Target: Damage-inducible protein DinB, from Alphaproteobacteria.

Target sequence: MSIAVGERILVKGIAMLTLPYRTLMHYKRWATNGLNAVIAENLDRLAADERVLVLRLLDHIQAVDEIFSHNLEARPHGYQAPRSAEIPSFDTLAGKARSTADWYADYADALRPEKVDEVIAFSFANGEPARMTRGEMLLHVAMHAAGHRGQVALLLQKNGIQPYPDRITDFLAAEDAGAQRQVNAEVTP

Starting binder sequence: MSEEEEELAKKLKKRLVRELVGIITEEKAKELAKEYVKKTDAEDPEEKLEKALEAVFKKYPGRY

Here is the predicted structure of the unmutated complex.
């Protein structure tokens, strides 16, 4: 089916059965990039010990995201714990987060309905064997990241920094505004 | 537990609270620090600290 309808979350040829996963991964990307933009503008306003806590939380999110993205593709990864041994710089973490968020959005866009329930056998970072469906793995990375983004937002708030409006309702509003601009542009070339 | 091990456990607890921000309470970090200092086998205090820290990270924070 070709794209002929300008729905705010419509993507080419994608069945409605995968819509929740596509929405969730696109929301995760939007929230990730939004949070990191606030941090980038305010990093030097964080107390030194609070900056370390923020970086450790971002690193933990990133490590888990990479562990699961590699397991979804049956590729090896180098993590032996859900963290980096040395705390990466913010610029490194933000760059990796952008690339990984793009990967998850693309993955969800390409995910076929019949693959959602496919079981993936893998090992957690601690070596424990695991079996999860692709859909369950996507739910995990989205919910896990959202929880820790909330912890980062609280640290920002404690330092007088206004947190990013990290809510799916704000994401949907922003996506709707973007869809309206695209419709207007096509009407008024 | 020896005074040397108690001092090492205090250091490990501080590291765990920082390194496991958002995951662990001070009380749990204290508990883990005592456990892992006692069961980590190393002669050098700095080596013992790092080995104990690594051992905690392999088991805690859990299933990822």
């Amino acid at each position: 089916m070709s794209i002929a309808v300008g729905e705010r979350i419509l993507v080419k040829g994608i069945a409605m059965l995968t819509l929740p996963y596509r929405t969730l991964m696109h929301y995760k990307r939007w929230a990730t990039n939004g949070l990191n933009a606030v941090i980038a503008e305010n990093l030097d306003r964080l107390a030194a010990d609070e900056r370390v806590l923020v970086l450790r939380l971002l690193d933990h999110i990133q490590a888990v995201d990479e562990i699961f993205s590699h397991n979804l593709e049956a590729r090896p990864h180098g993590y032996q714990a859900p963290r980096s041994a040395e705390i990466p710089s913010f610029d490194t973490l933000a760059g990796k987060a952008r690339s990984t968020a793009d990967w998850y959005a693309d993955y969800a866009d390409a995910l076929r309905p019949e693959k959602v329930d496919e079981v993936i056998a893998f090992s957690f970072a601690n070596g424990e064997p695991a079996r999860m469906t692709r859909g369950e793995m996507l739910l995990h990375v989205a919910m896990h990241a959202a929880g820790h983004r909330g912890q980062v937002a609280l640290l920002l708030q404690k330092n007088g920094i206004q947190p990013y409006p990290d809510r799916i309702t704000d994401f949907l509003a922003a996506e709707d505004a973007g869809a309206q601009r695209q419709v207007n542009a096509e009407v008024t070339p | 537990m020896s005074e040397e091990e108690e001092e090492l456990a205090k250091k490990l607890k501080k590291r765990l609270v920082r390194e496991l921000v958002g995951i662990i309470t001070e009380e749990k970090a204290k508990e883990l620090a005592k456990e892992y200092v006692k069961k980590t086998d190393a002669e050098d205090p700095e080596e013992k600290l790092e080995k104990a820290l690594e051992a905690v990270f392999k088991k805690y924070p859990g299933r990822y």

Every structure and every verdict below, whether a change strengthens, weakens or preserves binding, comes from computation and not from measurement.

## Trial 1: R63H/Y64Q

Q: The starting binder is the first reference, and its predicted placement on the target is too uncertain to assign contacts. Two edits fall in the loop at its C-terminal end: Arg63 becomes histidine and Tyr64 becomes glutamine. Is R63H/Y64Q harmful or helpful?

A: Harmful, apparently: the design is predicted to bind less well. It has no trustworthy placement either, so the contacts cannot explain the drop. The reference stays as it is.

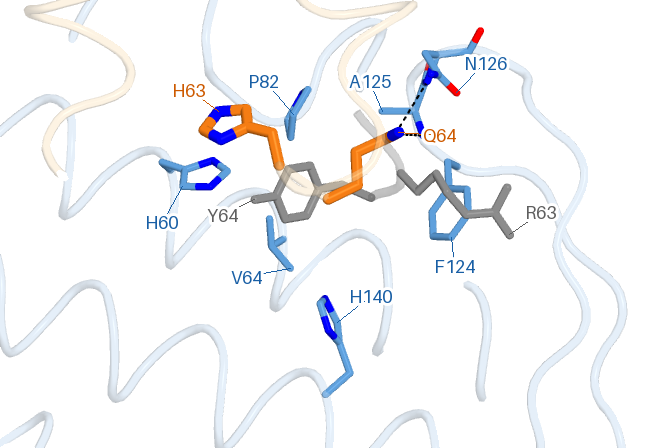
R63H and Y64Q, with the old side chains in gray, the new ones in orange and the target's residues, including His60, Phe124 and His140, in blue. Only one of the repeated predictions is pictured each time, with dashes for its possible hydrogen bonds; a bond that most other predictions lack is treated as absent in the text.

## Trial 2: V21D/I23L/K39E/K58Y

Q: Still working from the starting binder, four edits are made together. Val21 and Ile23 lie in the loop after helix 1, Lys39 in helix 2 and Lys58 in helix 3. None has a reliable contact to describe. Assuming the V21D/I23L/K39E/K58Y variant were built, would it beat the reference at binding the target?

A: Probably not; it is predicted to fall short. No dependable pose emerges, so the cause stays open, and no single edit can be blamed. The starting binder remains the reference.

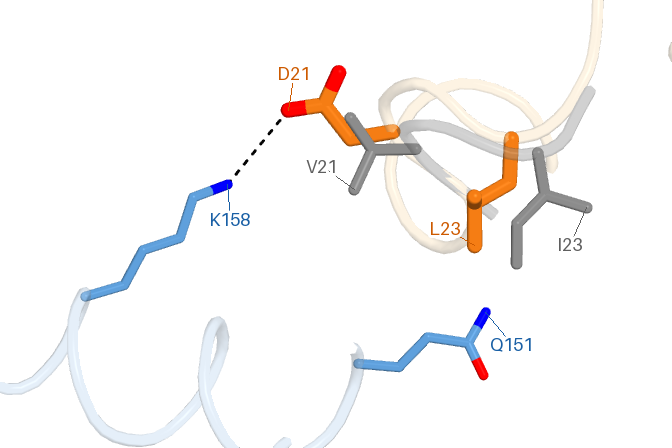
V21D and I23L, with the old binder laid onto the new pose and the target's Gln151 and Lys158 drawn.

## Trial 3: R18V/P61L

Q: Arg18, on helix 1, becomes valine, and Pro61, at the end of helix 3, becomes leucine. Neither old residue has a contact that can be trusted. Assume R18V/P61L is introduced. Is binding to the target predicted to drop?

A: No, it's predicted to rise. The binder now settles into a confident modelled pose, with Val18 against the target's Val52 and Arg56, and Leu61 against its Pro82. Nonpolar side chains probably suit these surfaces, though the two edits' shares cannot be separated. This design becomes the reference.

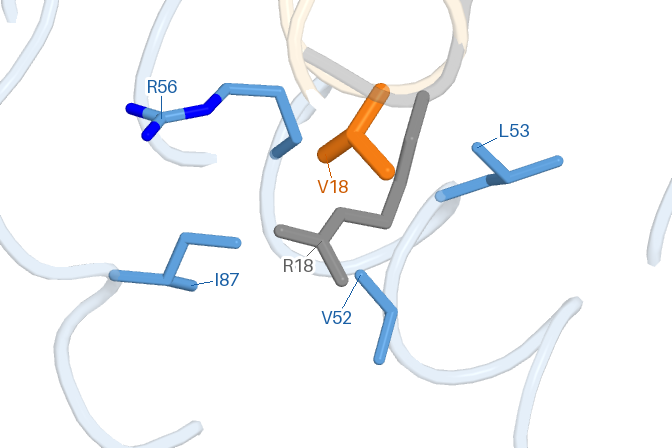
R18V beside the target's Val52, Leu53, Arg56 and Ile87.

## Trial 4: K58L/Y64N

Q: In the new reference, Lys58 on helix 3 only grazes the target's Asn126. Tyr64 does far more: it lies against His60, Val64, Pro82, His140 and His144, and its backbone hydrogen-bonds with the backbone of Ala125. Lys58 becomes leucine and Tyr64 becomes asparagine. True or false: compared with the reference, K58L/Y64N changes binding to the target very little.

A: False; binding is predicted to deteriorate. Leu58 gains contact with Ala125, Ala81 and Asn126, and Asn64 hydrogen-bonds to His60 and His144. Yet Asn64 no longer reaches Val64, Pro82 or His140, perhaps because it is much smaller than tyrosine. The reference is unchanged.

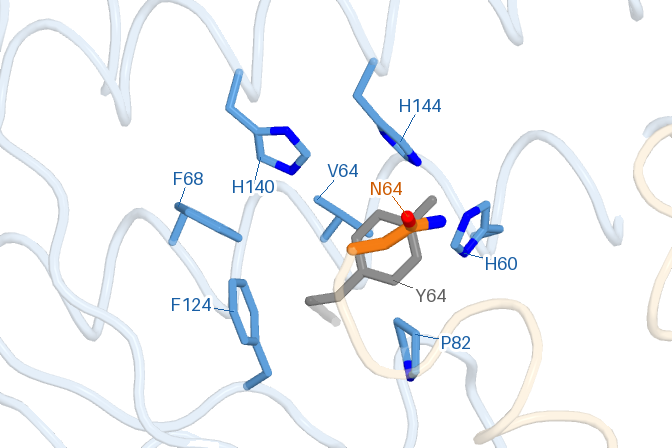
Y64N among the target's His60, Val64, Pro82, His140 and His144.

## Trial 5: Y64N

Q: Now the asparagine edit is tried alone, on the same reference, where Tyr64 has the broad contacts just described. Is Y64N harmful or helpful?

A: Harmful, apparently, and the predicted loss is large. The confident pose disappears, so there are no new contacts to read. Since this is the only edit, the loss belongs to it: in this reference, the wide aromatic ring seems to matter. The reference stays.

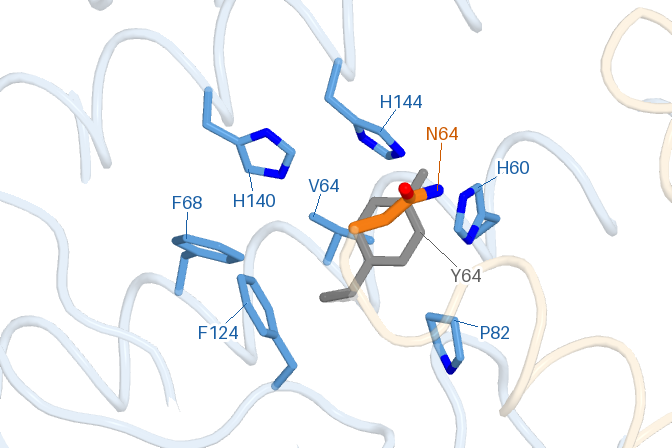
Y64N as a single edit, with the target's His60, Val64, Pro82, His140 and His144.

## Trial 6: E19L/R63E

Q: Glu19 on helix 1 forms salt bridges with the target's Arg56 and Arg83. Arg63, in the end loop, lies on Phe124 and pairs with Glu128. The edits turn Glu19 into leucine and Arg63 into glutamate. Assuming the E19L/R63E variant were built, would it beat the reference at binding the target?

A: Probably not; it is predicted to fall far short, and the pose is no longer reliable. Leucine cannot form a salt bridge, and glutamate carries the same charge as Glu128, so both changes probably hurt, in unknown proportion. The reference is kept.

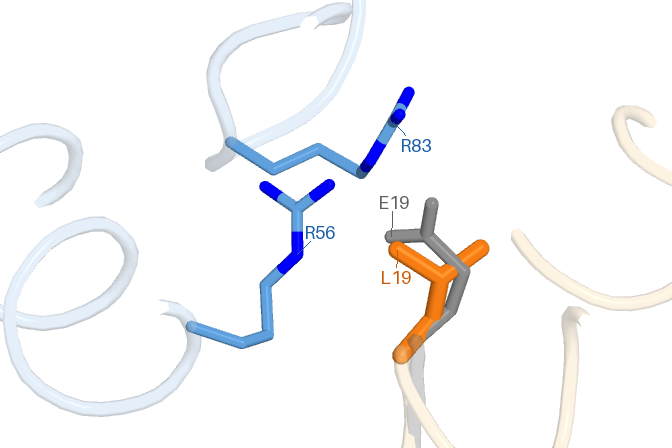
E19L, with the variant laid onto the earlier design's pose, near the target's Arg56 and Arg83.

## Trial 7: E19D

Q: The same Glu19, with its salt bridges to the target's Arg56 and Arg83, is now shortened to aspartate. Assume E19D is introduced. Is binding to the target predicted to drop?

A: No, it's predicted to stay about level. Asp19 keeps both salt bridges in the model, presumably because it keeps the negative charge. With no gain, the edit is not carried forward.

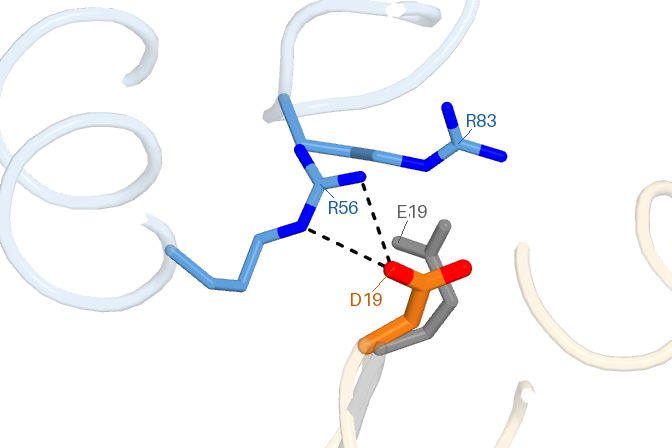
E19D facing the target's Arg56 and Arg83.

## Trial 8: V21L/G62N

Q: Val21, in the loop after helix 1, sits against the target's Leu53, Arg56 and Leu57. Gly62, in the end loop, uses its backbone to hydrogen-bond to Asn126. Valine becomes leucine, and glycine becomes asparagine. True or false: compared with the reference, V21L/G62N changes binding to the target very little.

A: False; binding is predicted to deteriorate sharply, and no secure pose survives. Both edits add bulk, which may not fit at one site or the other, but the pair does not show which. The reference stands.

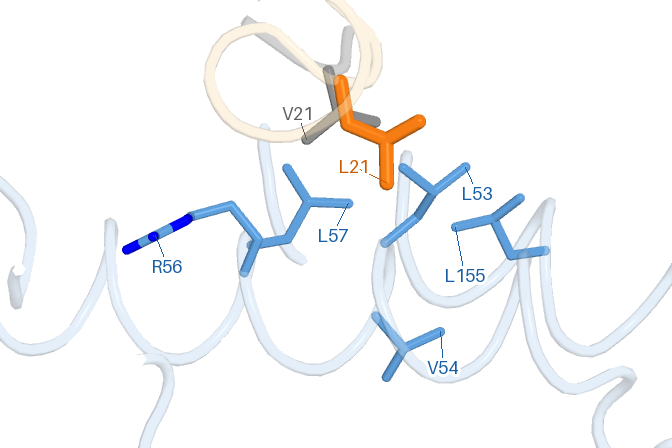
V21L, with the variant laid onto the earlier design's pose, near the target's Leu53, Arg56 and Leu57.

## Trial 9: F57V/K58L

Q: On helix 3, Phe57 rests on the target's Ala81 and Arg83, while its neighbor Lys58 only brushes Asn126. Phe57 becomes valine and Lys58 becomes leucine. Is F57V/K58L harmful or helpful?

A: Helpful, apparently, with a plain predicted gain. Val57 keeps its contact with Arg83, and Leu58 takes up Ala81 and adds Ala125. A nonpolar residue at 58 probably suits the two alanines better than a charged lysine, although the edits are not separated. This design is the new reference.

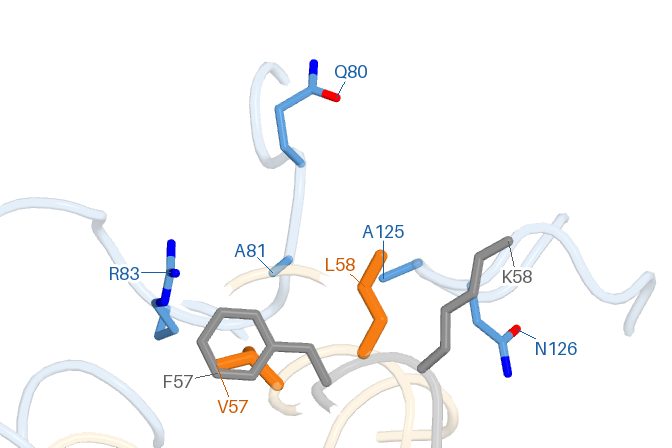
F57V and K58L beside the target's Ala81, Arg83, Ala125 and Asn126.

## Trial 10: L58D/R63E

Q: In the updated reference, Leu58 lies against the target's Ala81 and Ala125, and Arg63 contacts Phe124 and pairs with Glu128. Both binder residues are replaced by acids. Assuming the L58D/R63E variant were built, would it beat the reference at binding the target?

A: Probably not; a large predicted loss follows, and the placement becomes unreliable. Aspartate puts a charge where a nonpolar side chain met alanines, and glutamate would face Glu128 with like charge. Either could contribute. The reference is retained.

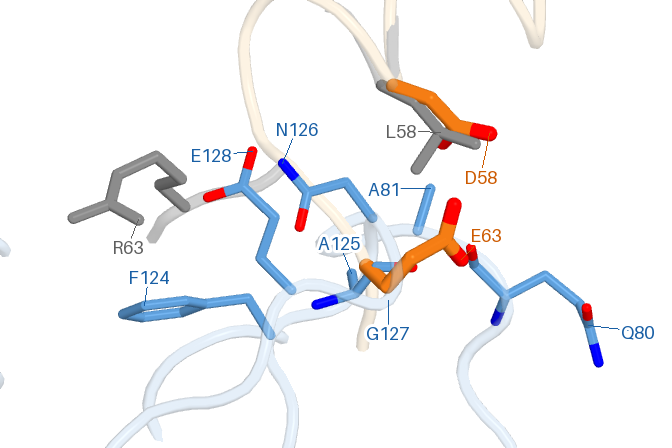
L58D and R63E, with the variant laid onto the earlier design's pose, near the target's Ala81, Phe124, Ala125 and Glu128.

## Trial 11: V57D/L58H/R63W/Y64L

Q: Four contact residues change at once. Val57 touches the target's Arg83; Leu58 touches Ala81 and Ala125; Arg63 holds Phe124 and Glu128; Tyr64 lies on His60, Pro82 and His144. Assume V57D/L58H/R63W/Y64L is introduced. Is binding to the target predicted to drop?

A: Yes, predicted to drop, and by a wide margin. Asp57 gains a salt bridge with Arg83, and Trp63 still covers Phe124. But Trp63, being uncharged, loses the pairing with Glu128, and His58 leaves both alanines for Asn126. The new salt bridge evidently does not make up for the whole set of changes. The reference stays.

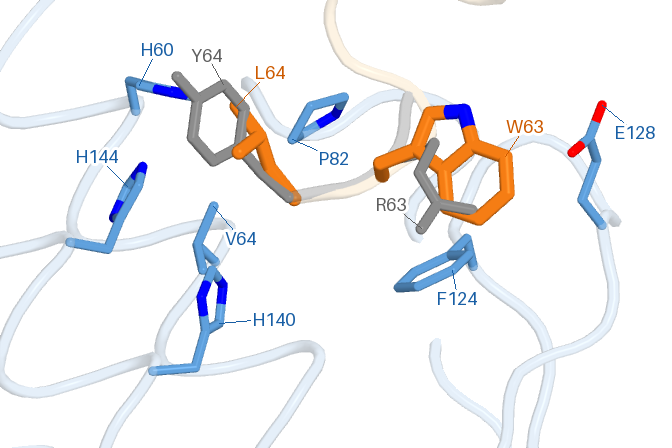
R63W and Y64L among the target's His60, Phe124, Glu128 and His144.

## Trial 12: E19S/I23N/G62D/R63K

Q: Glu19 pairs with the target's Arg56 and Arg83, Ile23 barely reaches His148, Gly62 hydrogen-bonds through its backbone with the backbones of Ala125 and Asn126, and Arg63 holds Phe124 and Glu128. All four are edited. True or false: compared with the reference, E19S/I23N/G62D/R63K changes binding to the target very little.

A: False; binding is predicted to deteriorate greatly, with no credible pose left. Serine lacks the charge that Glu19 offers the two arginines, which may be part of the cause, but four edits together cannot be untangled. The reference is unchanged.

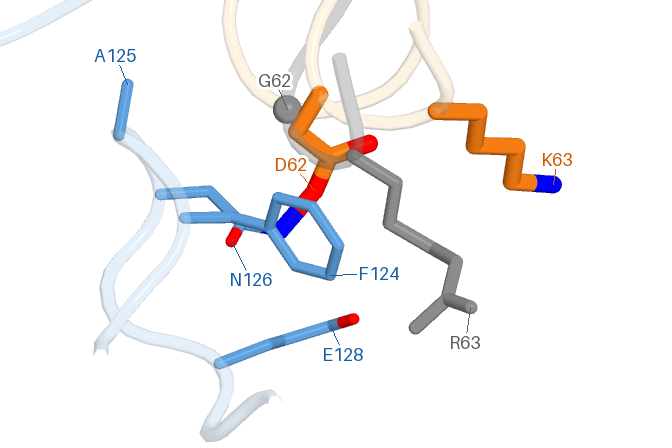
G62D and R63K near the target's Phe124, Ala125, Asn126 and Glu128.

## Trial 13: V18D/E19K/V56F/L61D

Q: Val18 lies on the target's Val52, Leu53 and Arg56; Glu19 pairs with Arg56 and Arg83; Leu61 sits on His60 and Pro82. Val56, on helix 3, has no lasting target contact. Is V18D/E19K/V56F/L61D harmful or helpful?

A: Harmful, apparently, with a severe predicted loss and no dependable pose. Lysine at 19 would set positive charge against two arginines, and the aspartates replace nonpolar contacts with charge. These are likely causes, not separate results. The reference remains.

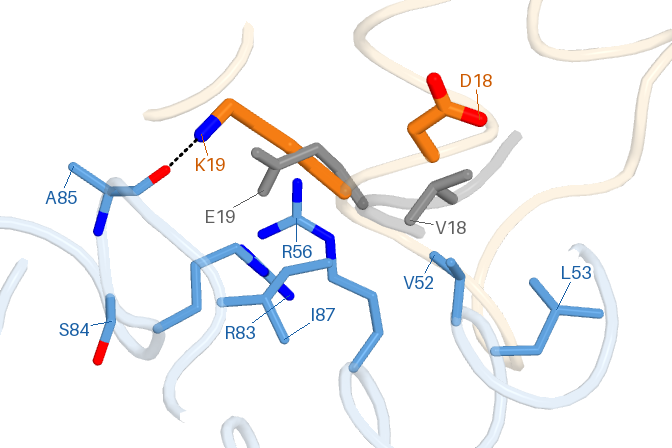
V18D and E19K near the target's Val52, Leu53, Arg56 and Arg83.

## Trial 14: G62F/R63Y

Q: In the end loop, Gly62 makes its backbone hydrogen bonds with the target's Ala125 and Asn126, and Arg63 contacts Phe124 and Glu128. Both become aromatic. Assuming the G62F/R63Y variant were built, would it beat the reference at binding the target?

A: Probably not; it is predicted to fall far short, and the pose is lost. Tyrosine has no positive charge to offer Glu128, and phenylalanine is far bulkier than glycine. Either may matter. The reference is kept.

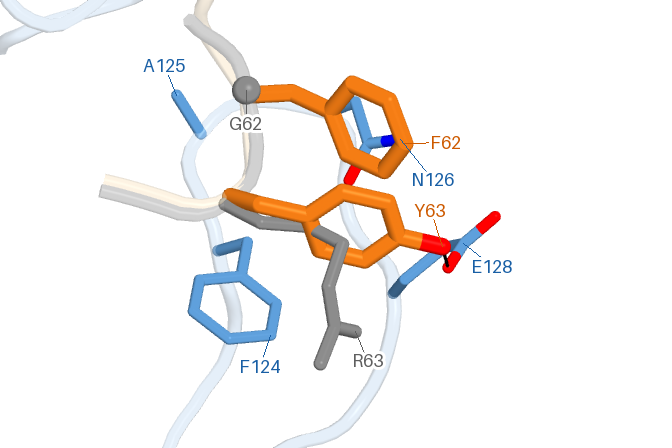
G62F and R63Y near the target's Phe124, Ala125, Asn126 and Glu128.

## Trial 15: E19F/I23N/L53E/R63K

Q: Glu19 pairs with the target's Arg56 and Arg83, Ile23 and Leu53 only skim His148 and Arg83, and Arg63 holds Phe124 and Glu128. Assume E19F/I23N/L53E/R63K is introduced. Is binding to the target predicted to drop?

A: Yes, predicted to drop, and heavily. The binder shifts on the target. Phe19 lies on Leu53, Arg56 and Leu57, Glu53 pairs with Arg83, and Lys63 keeps the pairing with Glu128. However, Val18 loses Val52 and Arg56. The new contacts apparently do not repay the shift. The reference stays.

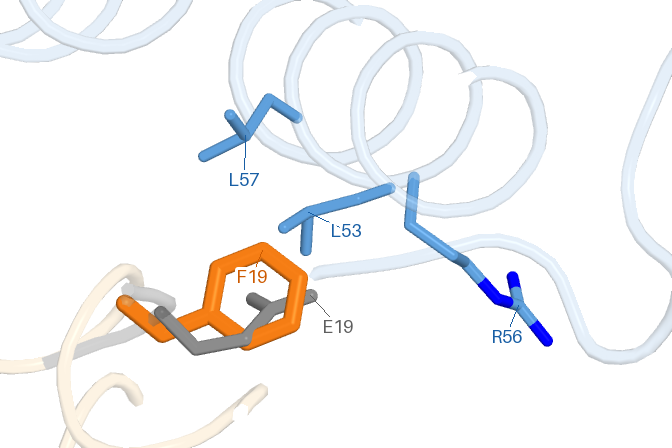
E19F, with the old binder laid onto the new pose, near the target's Leu53, Arg56 and Leu57.

## Trial 16: E19D

Q: The aspartate edit returns, this time on the reference carrying Val57 and Leu58. Glu19 again pairs with the target's Arg56 and Arg83. True or false: compared with the reference, E19D changes binding to the target very little.

A: False; binding is predicted to improve. Asp19 keeps both salt bridges, and Leu58 also reaches Asn126. That is a small difference, and it does not clearly explain why the edit helps here when it was neutral before. This design becomes the reference.

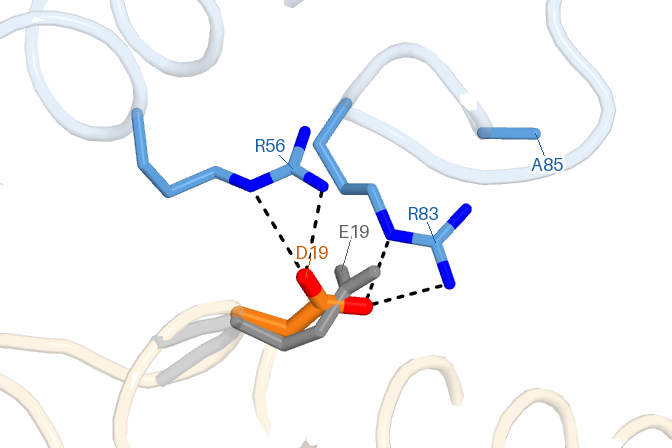
E19D near the target's Arg56, Arg83 and Ala85.

## Trial 17: I23A/L53Q/E54K/Y64N

Q: Ile23 and Leu53 make only marginal contacts, with the target's His148 and Arg83. Glu54, on helix 3, pairs with Arg83, and Tyr64 lies on His60 and His144. All four are edited. Is I23A/L53Q/E54K/Y64N harmful or helpful?

A: Helpful, apparently: binding is predicted to improve. Lys54 gives up Arg83 for a hydrogen bond to Gln80, while Asn64 hydrogen-bonds to both histidines. Polar asparagine probably suits that pair, but Y64N alone was strongly unfavorable in an earlier reference, so its value seems to depend on its surroundings. This design is carried forward.

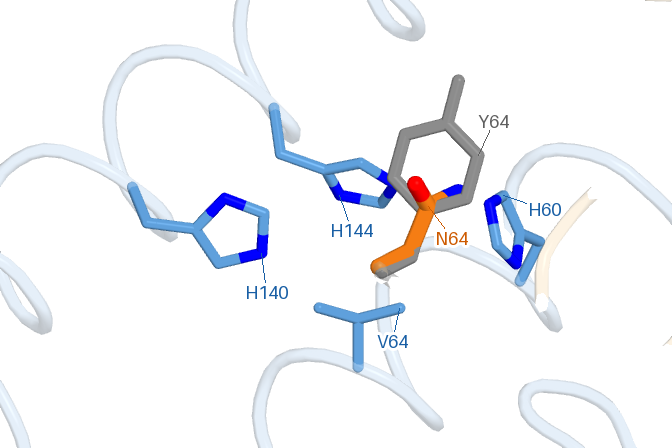
Y64N near the target's His60, Val64, His140 and His144.

## The overall best

The last design is the best of the series, predicted to bind far better than the starting binder, with a confident modelled interface.

Final binder sequence: MSEEEEELAKKLKKRLVVDLVGAITEEKAKELAKEYVKKTDAEDPEEKLEKAQKAVVLKYLGRN

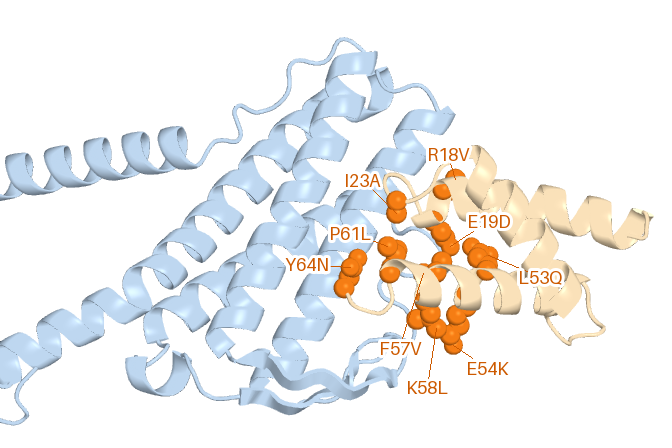
The whole final complex, with the target in pale blue, the binder in pale orange and the side chains that differ from the start as orange spheres.

## What this target wants from a binder

The predictions favor nonpolar side chains at binder positions 18, 21, 57, 58 and 61. Val18 and Val21 meet the target's Val52, Leu53, Arg56 and Leu57; Val57, Leu58 and Leu61 cover Arg83, Ala81, Ala125 and Pro82. Charged replacements at these positions appear only in losing designs, always alongside other edits.

Position 19 favors an acid facing Arg56 and Arg83. Aspartate is level in one reference and better in another, while leucine, serine, lysine and phenylalanine all occur in combinations that lose badly. At 54, lysine reaching Gln80 is part of the best design, though its own effect is untested.

In the end loop, Gly62 and Arg63 are best left alone. Every design that changes either one loses, but never as a single edit. Gly62 bonds through its backbone to Ala125 and Asn126, and Arg63 serves both Phe124 and Glu128, so an acid at 63 looks especially unsuitable. Position 64 should engage His60 and His144: tyrosine does so by broad contact and asparagine by hydrogen bonds, but asparagine is favored only in the final setting.